The target is a pectinesterase inhibitor domain-containing protein from rosids.

Target sequence: MHPRQIFLINWDATTTKNSSETYTNYLKKACNSTLYPQLCLESLSSYTSTIKTNDLKLCTKALSVTLKAASNTSKLVTNLSKGGNLSKTEAGIVQDCIDEMGDSIDMLKQSLKALGSLNGSDHIQFQISNIKTWMSAALTDETTCTDGIAERKISDEVMRKIRKTIVNIAMLTSNALALLNKLPY

Starting minibinder sequence: MREALKQLHQILKAKARAAARGDRPRAKRTPEDLERMRQLLPEIAPSGGPPSKALADILKFLD

The two are predicted to dock like this:
């Protein structure tokens, strides 16, 4: 049988399973280029049929997942700040983090919007450069928050929960940026 | 480290704001910007858990 000879009328379950393995292996290979490969896989593995082997769809989904997680975290942190048990110093640190997460979310939103409108532009390289800048700025916002909490040597369970959830956002942001950097533009 | 993080933040936020308003000259990273970021990043990376390590890598992407 010749290589590449596939009968068009023979679409069996084996062919479908091999495509699913191809999509999963594509994602594994892409995630190995990130600083947090396991988180990359965990965050994206339910989207393999949407992403398939498309680098732009991969980056778009990674950024979309990151933005959704960041938005949910901002809501969680805001709700925890209203719970009422924080000292004045802790409340100030948490408010700074809420502000920094708001800036980060704005940067991620601008990144996602620009990524979705690359089509038809003779400025694609500049748009990709801007997206990298926005995502890097988002990462500095997230890091500023987690560093501010870590400096306090606080044992408060609420503050540790806040820091942990924002660390997760920073890791997702880093992974998305690494995936974006592999685009051929 | 905290001062280095503040300075890196200022550089990137200025570029991000310029990009958002379409100011192409100010949005571009210059060789001077890249050199300054190169000088700041080693002071951030040694202190770090995951966010600081991620920041230390950004020059690979911004150059």
């Amino acid at each position: 049988m010749h290589p590449r000879q596939i009968f068009l009328i023979n679409w069996d379950a084996t062919t479908t399973k091999n495509s699913s393995e191809t999509y999963t292996n594509y994602l594994k290979k892409a995630c190995n280029s990130t600083l947090y490969p396991q988180l990359c896989l965990e965050s994206l593995s339910s989207y393999t049929s949407t992403i398939k082997t498309n680098d732009l769809k991969l980056c778009t989904k990674a950024l979309s997942v990151t933005l959704k997680a960041a938005s949910n975290t901002s809501k969680l942190v805001t709700n925890l700040s209203k719970g009422g048990n924080l000292s004045k110093t802790e409340a100030g640190i948490v408010q700074d983090c809420i502000d920094e997460m708001g800036d980060s979310i704005d940067m991620l939103k601008q990144s996602l919007k620009a990524l979705g409108s690359l089509n038809g532009s003779d400025h694609i390289q500049f748009q990709i450069s801007n997206i990298k800048t926005w995502m890097s700025a988002a990462l500095t916002d997230e890091t500023t928050c987690t560093d501010g909490i870590a400096e306090r040597k606080i044992s408060d369970e609420v503050m540790r929960k806040i820091r942990k959830t924002i660390v997760n956002i920073a890791m997702l942001t880093s992974n998305a940026l690494a995936l974006l950097n592999k685009l051929p533009y | 480290m905290r001062e280095a993080l503040k300075q890196l933040h200022q550089i990137l936020k200025a570029k991000a704001r310029a990009a958002a308003r379409g100011d192409r000259p100010r949005a571009k990273r210059t060789p001077e910007d890249l050199e300054r970021m190169r000088q700041l990043l080693p002071e951030i990376a040694p202190s770090g858990g995951p966010p600081s390590k991620a920041l230390a890598d950004i020059l690979k992407f911004l150059d």

All structures and effects described here come from computational prediction, not from measurement.

## Variant 1: H9R and P50E

Substituting H9R in the binder's first helix and P50E in its third makes predicted affinity much lower. In the starting design, H9 hydrogen-bonds to target T140 and D141, while P50 rests against target Y36, V167 and M171 and makes a backbone hydrogen bond to Y36. The variant cannot be placed reliably on the target, so its contacts are unknown. The starting design remains the running best.

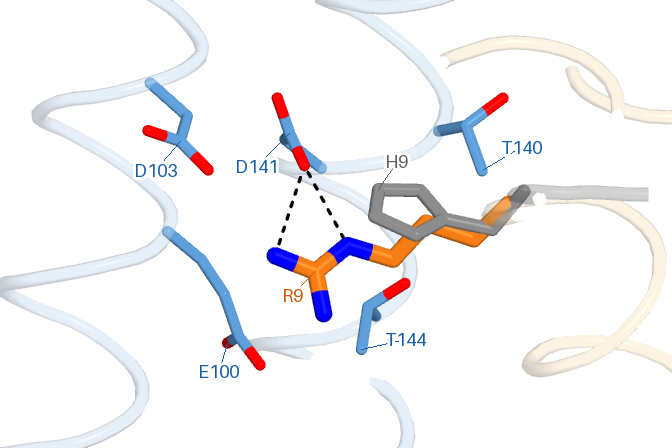
H9R near target T140 and D141, with the old side chain in gray, the new one in orange and target residues in blue. The close-ups each come from a single predicted structure, whose polar contacts are dashed; the text follows the consensus of the predictions, so the two can differ.

## Variant 2: L8M and A54L

With L8M in the first helix and A54L in the third, predicted affinity is far lower. Binder L8 originally touches target T140, and A54 lies against target L139. No dependable binding pose emerges. Leucine may be too large for the space alanine occupies, though the methionine could also contribute.

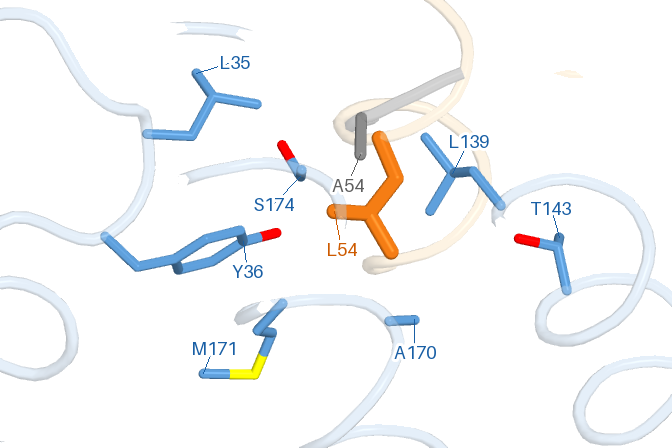
A54L among target Y36, L139, A170 and S174.

## Variant 3: P51E and K53R

P51E and K53R, both in the third helix, give higher predicted affinity. Binder P51 sits against target T143, V167 and A170. Glutamate keeps the T143 contact, hydrogen-bonds to target T146 and forms a salt bridge with target R163. At binder position 53, arginine touches target L35 just as lysine does.

The new polar contacts make E51 the likelier source of the gain, since its carboxylate can engage a hydroxyl and a positive charge as proline cannot. Neither substitution is tested alone, however, and both carry forward into the new running best.

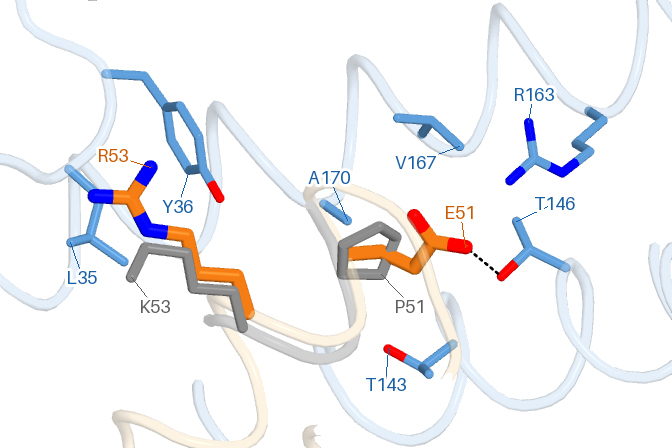
P51E and K53R with target L35, T143, T146 and R163.

## Variant 4: K28R, L55N and K60D

This variant combines K28R in a loop with L55N and K60D in the third helix, and its predicted affinity is much lower. Binder K28 has no stable partner and K60 only grazes target N181, whereas L55 nestles against target L139, T140 and T143. Losing that hydrophobic side chain is a plausible cause, but the new pose is too uncertain to confirm it.

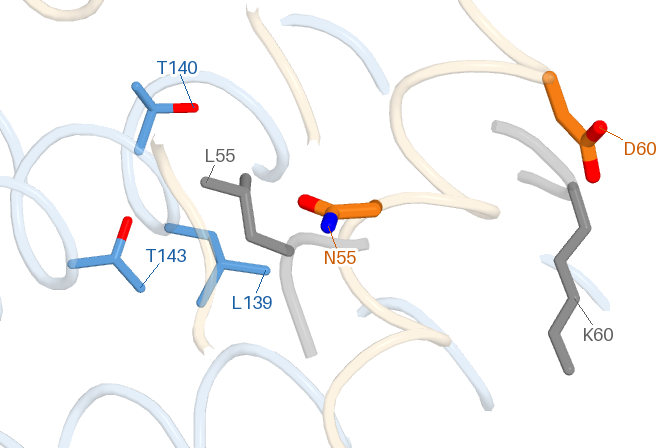
L55N and K60D, shown with target L139, T140 and T143.

## Variant 5: R29Y and L55N

Pairing the loop substitution R29Y with L55N lowers predicted affinity. Binder R29 hydrogen-bonds to target S129 and T133, and tyrosine retains only T133. Binder N55 gains a hydrogen bond to target T143 but gives up leucine's contacts with L139 and T140. A polar amide seems a poor exchange for that nonpolar packing, although the effect of R29Y is mixed in.

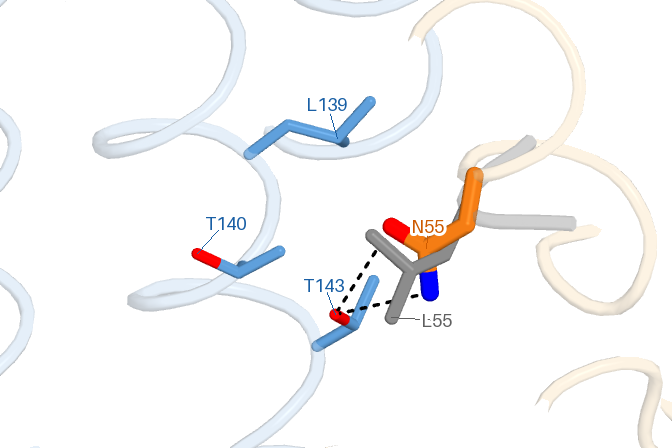
L55N beside target L139, T140 and T143.

## Variant 6: L5S, R24A and E51Y

L5S in the first helix, R24A in the loop and E51Y in the third helix leave predicted affinity far lower. Binder L5 lies across target T143 and D147, while serine scarcely reaches D147. Alanine at 24 loses arginine's hold on target H123 and F126. Tyrosine at 51 still touches target T143 and T146, but the hydrogen bond to T146 and the salt bridge to R163 disappear. Each substitution removes something, so all may share in the loss.

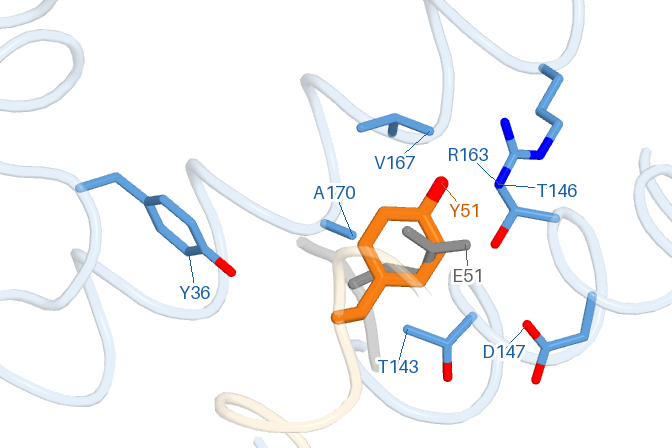
E51Y with target T143, T146, R163 and V167.

## Variant 7: I58V, F61L and L62T

When I58V, F61L and L62T are made near the binder's C terminus, predicted affinity is sharply lower. In the running best, F61 covers target L177, A178 and N181, and L62 meets target K132 and S136. Neither replacement keeps a lasting contact. Binder V58 settles against target S136, apparently too little to compensate for the released end of the chain.

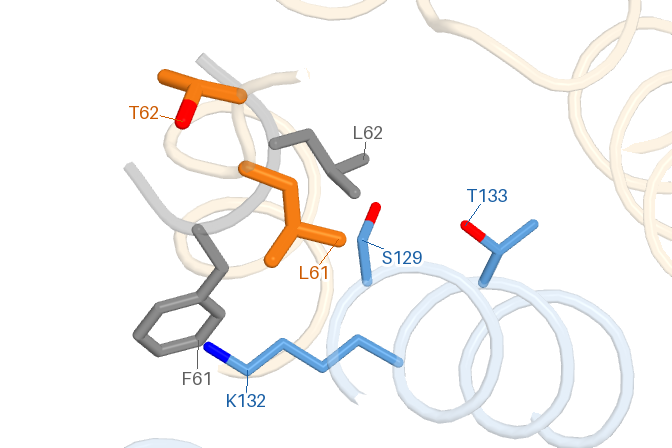
F61L and L62T near target S129, K132 and T133, with the old binder overlaid on the new pose.

## Variant 8: H9R and I58V

Together, H9R and I58V leave predicted affinity essentially unchanged. Arginine at 9 stays against target T140 and replaces histidine's hydrogen bond to D141 with a salt bridge. Valine at 58 contacts target S136, which isoleucine only brushes, while binder K13 loses touch with target M107. These changes may be minor or may cancel, and the variant is not kept.

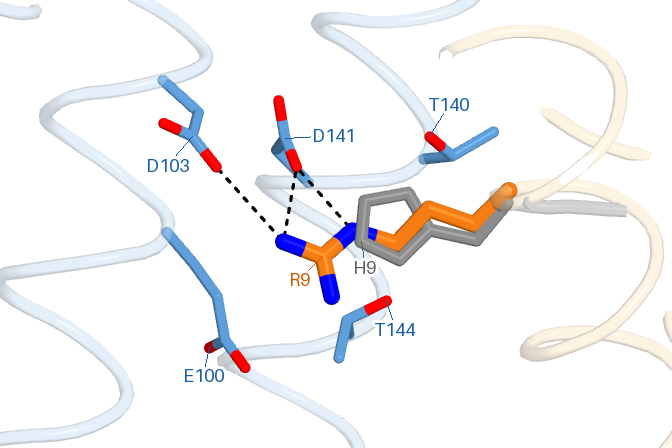
H9R among target D103, T140, D141 and T144.

## Variant 9: M1R, L12T and A19D

M1R at the N terminus, with L12T and A19D in the first helix, yields much lower predicted affinity. Binder R1 gains a salt bridge to target D147. However, threonine at 12 keeps target A137 while losing S136, and aspartate at 19 keeps target N130 while losing W134. The added charge pair probably cannot offset making this nonpolar face of the helix polar.

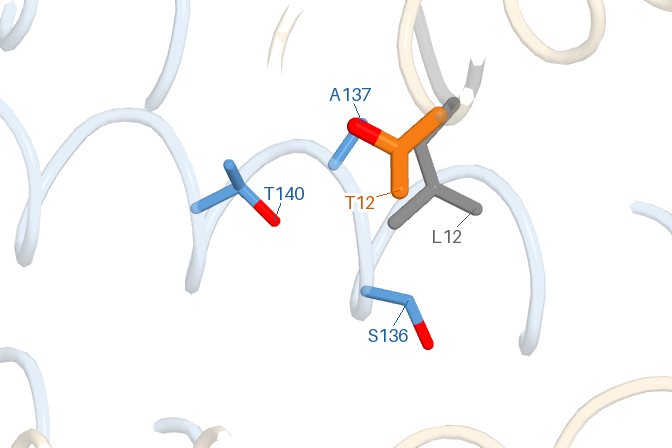
L12T next to target S136, A137 and T140.

## Variant 10: A19F and L62Y

The aromatic substitutions A19F and L62Y lower predicted affinity greatly. Phenylalanine at 19 adds target F126 and Q127 to alanine's partners, N130 and W134. Tyrosine at 62 leaves target K132 and S136 for a hydrogen bond with T133. The contacts do not readily explain so large a drop, a reminder that touching more of the target need not mean fitting it better.

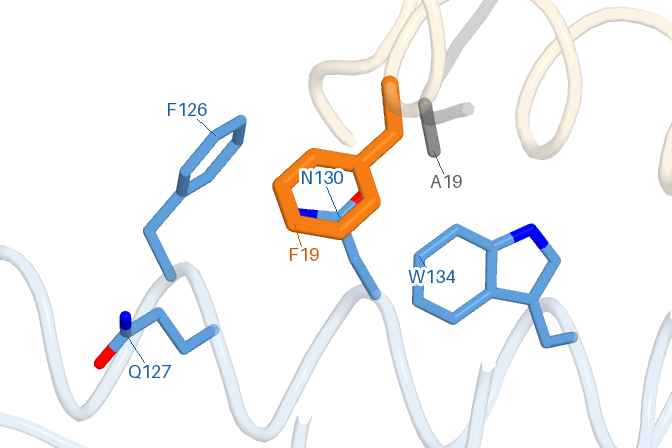
A19F with target F126, Q127, N130 and W134.

## Variant 11: A20I and L55F

With A20I in the first helix and L55F in the third, predicted affinity is again much lower. Isoleucine makes fuller contact with target Q110 and W134 than alanine does, and phenylalanine keeps leucine's partners, target L139, T140 and T143. Elsewhere, binder P50 loses target V167 and M171, which suggests that the extra bulk disturbs the seating of the third helix.

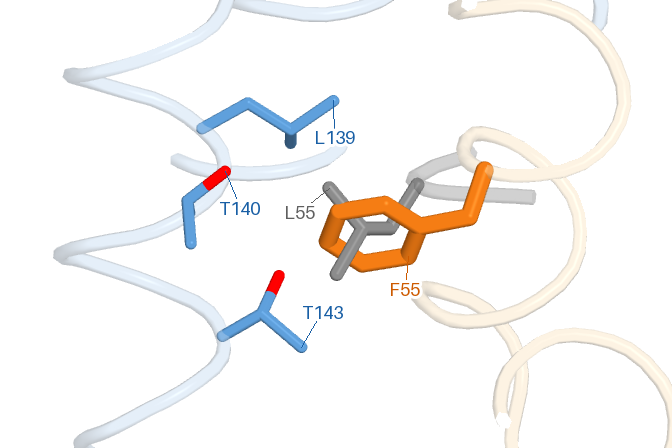
L55F against target L139, T140 and T143.

## Variant 12: E51P, F61L and L62I

The reversion E51P, combined with F61L and L62I, gives far lower predicted affinity. Proline cannot supply glutamate's polar bonds to target T146 and R163, and the other substitutions reshape the side chains that meet target L177 and K132. Both ends of the third helix may be loosened, but there is no trustworthy pose in which to check.

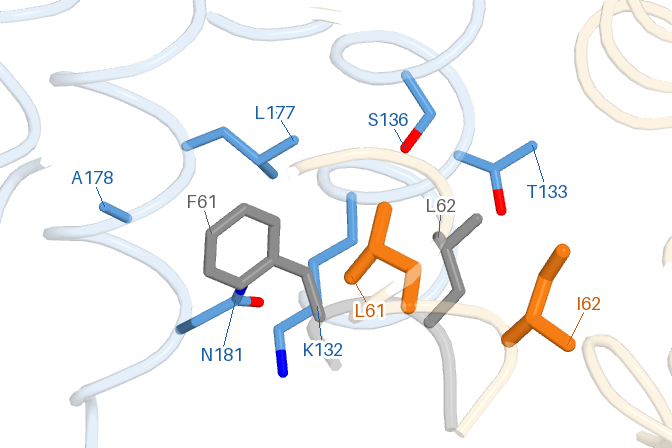
F61L and L62I with target K132, S136, L177, A178 and N181.

## Variant 13: R53K and F61L

R53K and F61L, both in the third helix, result in lower predicted affinity. Lysine still touches target L35, and leucine here retains phenylalanine's partners, target L177, A178 and N181. The contacts therefore leave the result unexplained. The broad aromatic ring may cover this patch better, though the reversion at 53 could matter too.

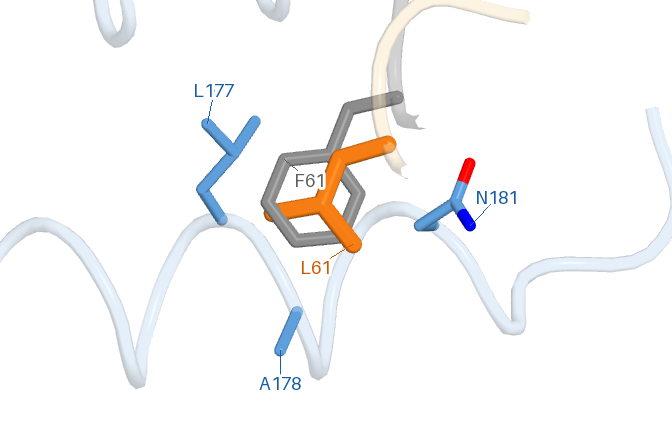
F61L beside target L177, A178 and N181.

## Variant 14: L12Y and R24L

Introducing L12Y and R24L makes predicted affinity much lower. Tyrosine occupies leucine's place against target S136 and A137. Leucine at 24 keeps target F126 but loses H123, to which arginine donates a hydrogen bond. Binder R29 also loses its hydrogen bonds to target S129, so a less secure loop is one possible cause, and crowding at position 12 is another.

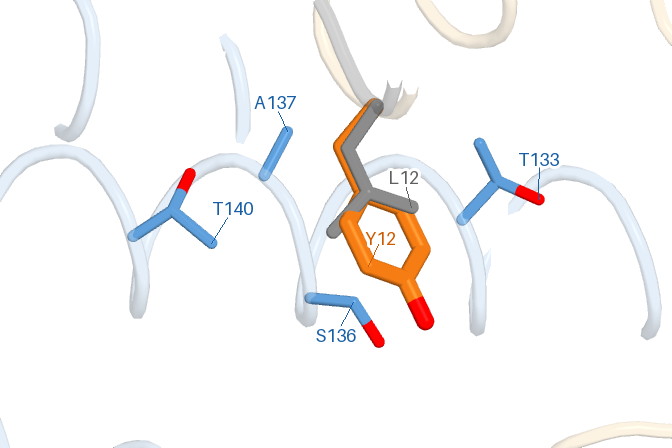
L12Y among target T133, S136, A137 and T140.

## Variant 15: L12F and A54P

For L12F with A54P, predicted affinity falls far below that of the running best. Binder F12 keeps target S136 and A137, and P54 adds target A170 to alanine's contact with L139. Proline lacks the backbone hydrogen that normally helps hold a helix together, and nearby binder P50 loses its backbone hydrogen bond to target Y36. Local distortion is plausible, as is a poor fit for the larger ring at 12.

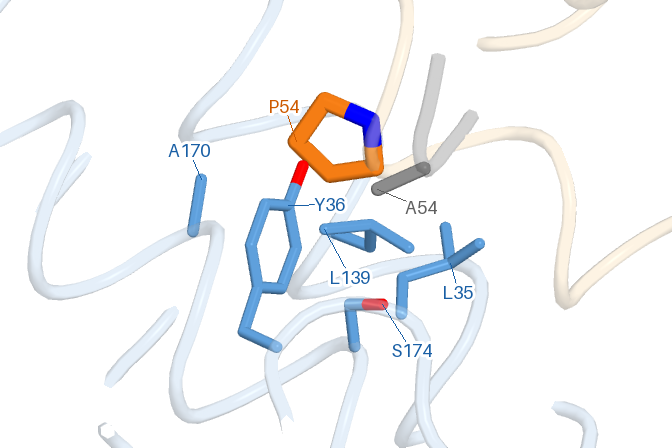
A54P near target Y36, L139, A170 and S174.

## Variant 16: A27L and A54V

Enlarging two alanines, through A27L in the loop and A54V in the third helix, leaves predicted affinity sharply lower. Binder position 27 touches target F126 either way. Valine at 54 keeps target L139 and reaches Y36, while binder P50 stops packing against target Y36 and M171. The branched side chain may be gaining its contact at the expense of P50.

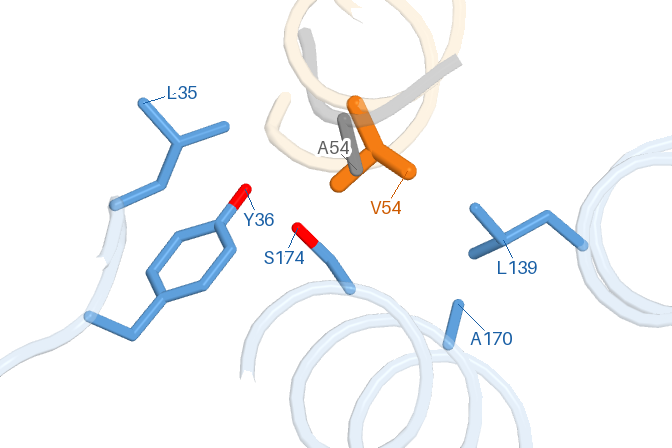
A54V with target L35, Y36 and L139.

## Variant 17: H9R, R29Y and P46A

Combining H9R and R29Y with P46A in the second helix produces higher predicted affinity. Binder R9 forms a salt bridge with target D141 in place of histidine's hydrogen bond, while binder K13 gives up its own bridge to D141. Y29 loses arginine's bonds to target S129 but both packs against and hydrogen-bonds to T133. Elsewhere, binder E51 gains contact with target V167, and binder I58 with target S136.

Neither proline nor alanine at 46 has a stable target contact, so any effect there is presumably indirect. H9R and R29Y each appear in earlier variants without a gain, and the credit cannot be assigned to one substitution. All three enter the running best.

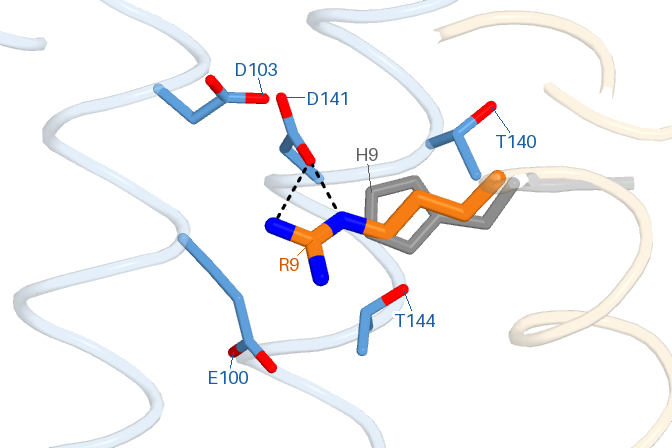
H9R with target E100, D103, T140 and D141.

## Variant 18: R24W and A54N

R24W and A54N lower predicted affinity relative to the new running best. Tryptophan keeps target F126 but loses arginine's hydrogen bond and packing with H123, and binder A27 also comes away from F126. Asparagine at 54 still meets target L139, yet the backbone hydrogen bond from binder P50 to target Y36 is lost. Either disturbance could account for the decline.

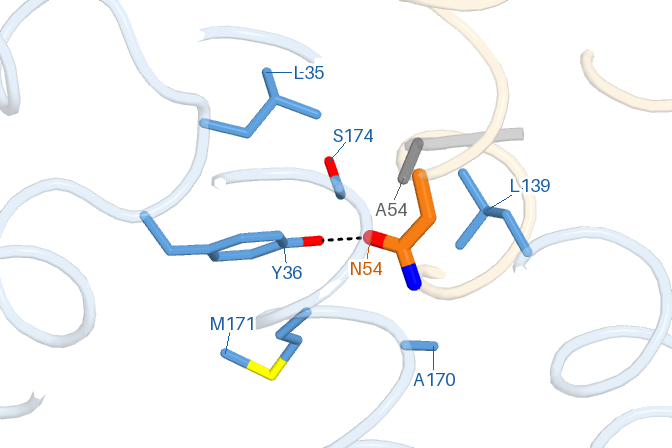
A54N among target Y36, L139, M171 and S174.

## What the target wants from a binder

The best design overall is variant 17, which carries H9R, R29Y, P46A, P51E and K53R. Its predicted affinity is much higher than that of the starting design.

Final sequence: MREALKQLRQILKAKARAAARGDRPRAKYTPEDLERMRQLLPEIAASGGPESRALADILKFLD

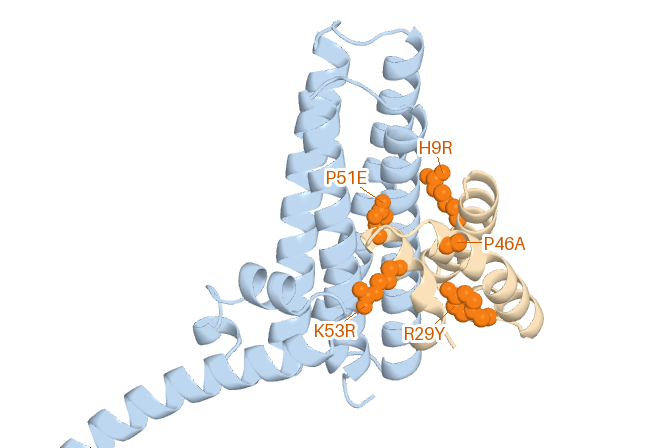
The final complex, with the target in pale blue, the binder in pale orange and side chains that differ from the start as orange spheres.

The predictions favor moderately sized nonpolar side chains at the center of the interface. Binder L5, L8, L12 and L55 cover the target helix from S136 to D147. Small A19 suits the surface by target W134, and A54 appears to leave room for P50 to rest on target Y36, V167 and M171. At the C terminus, the preferred pair is F61, against target L177, A178 and N181, and L62, against target K132.

Around this core, the favored polar residues have specific partners. Binder E51 meets target T146 and R163, while binder R2, R9 and K13 pair with target E151, D141 and D103, respectively. In the binder's loop, R24 holds target H123 and F126, and Y29 is accommodated at target T133.

The predictions argue against polar or aromatic replacements for binder L12 and L55, larger residues at 19 and 54, and replacing R24, F61 or L62. Because every variant changes several positions, these preferences are inferred from combinations. Across them, an added contact seldom raises predicted affinity when the existing packing is disturbed.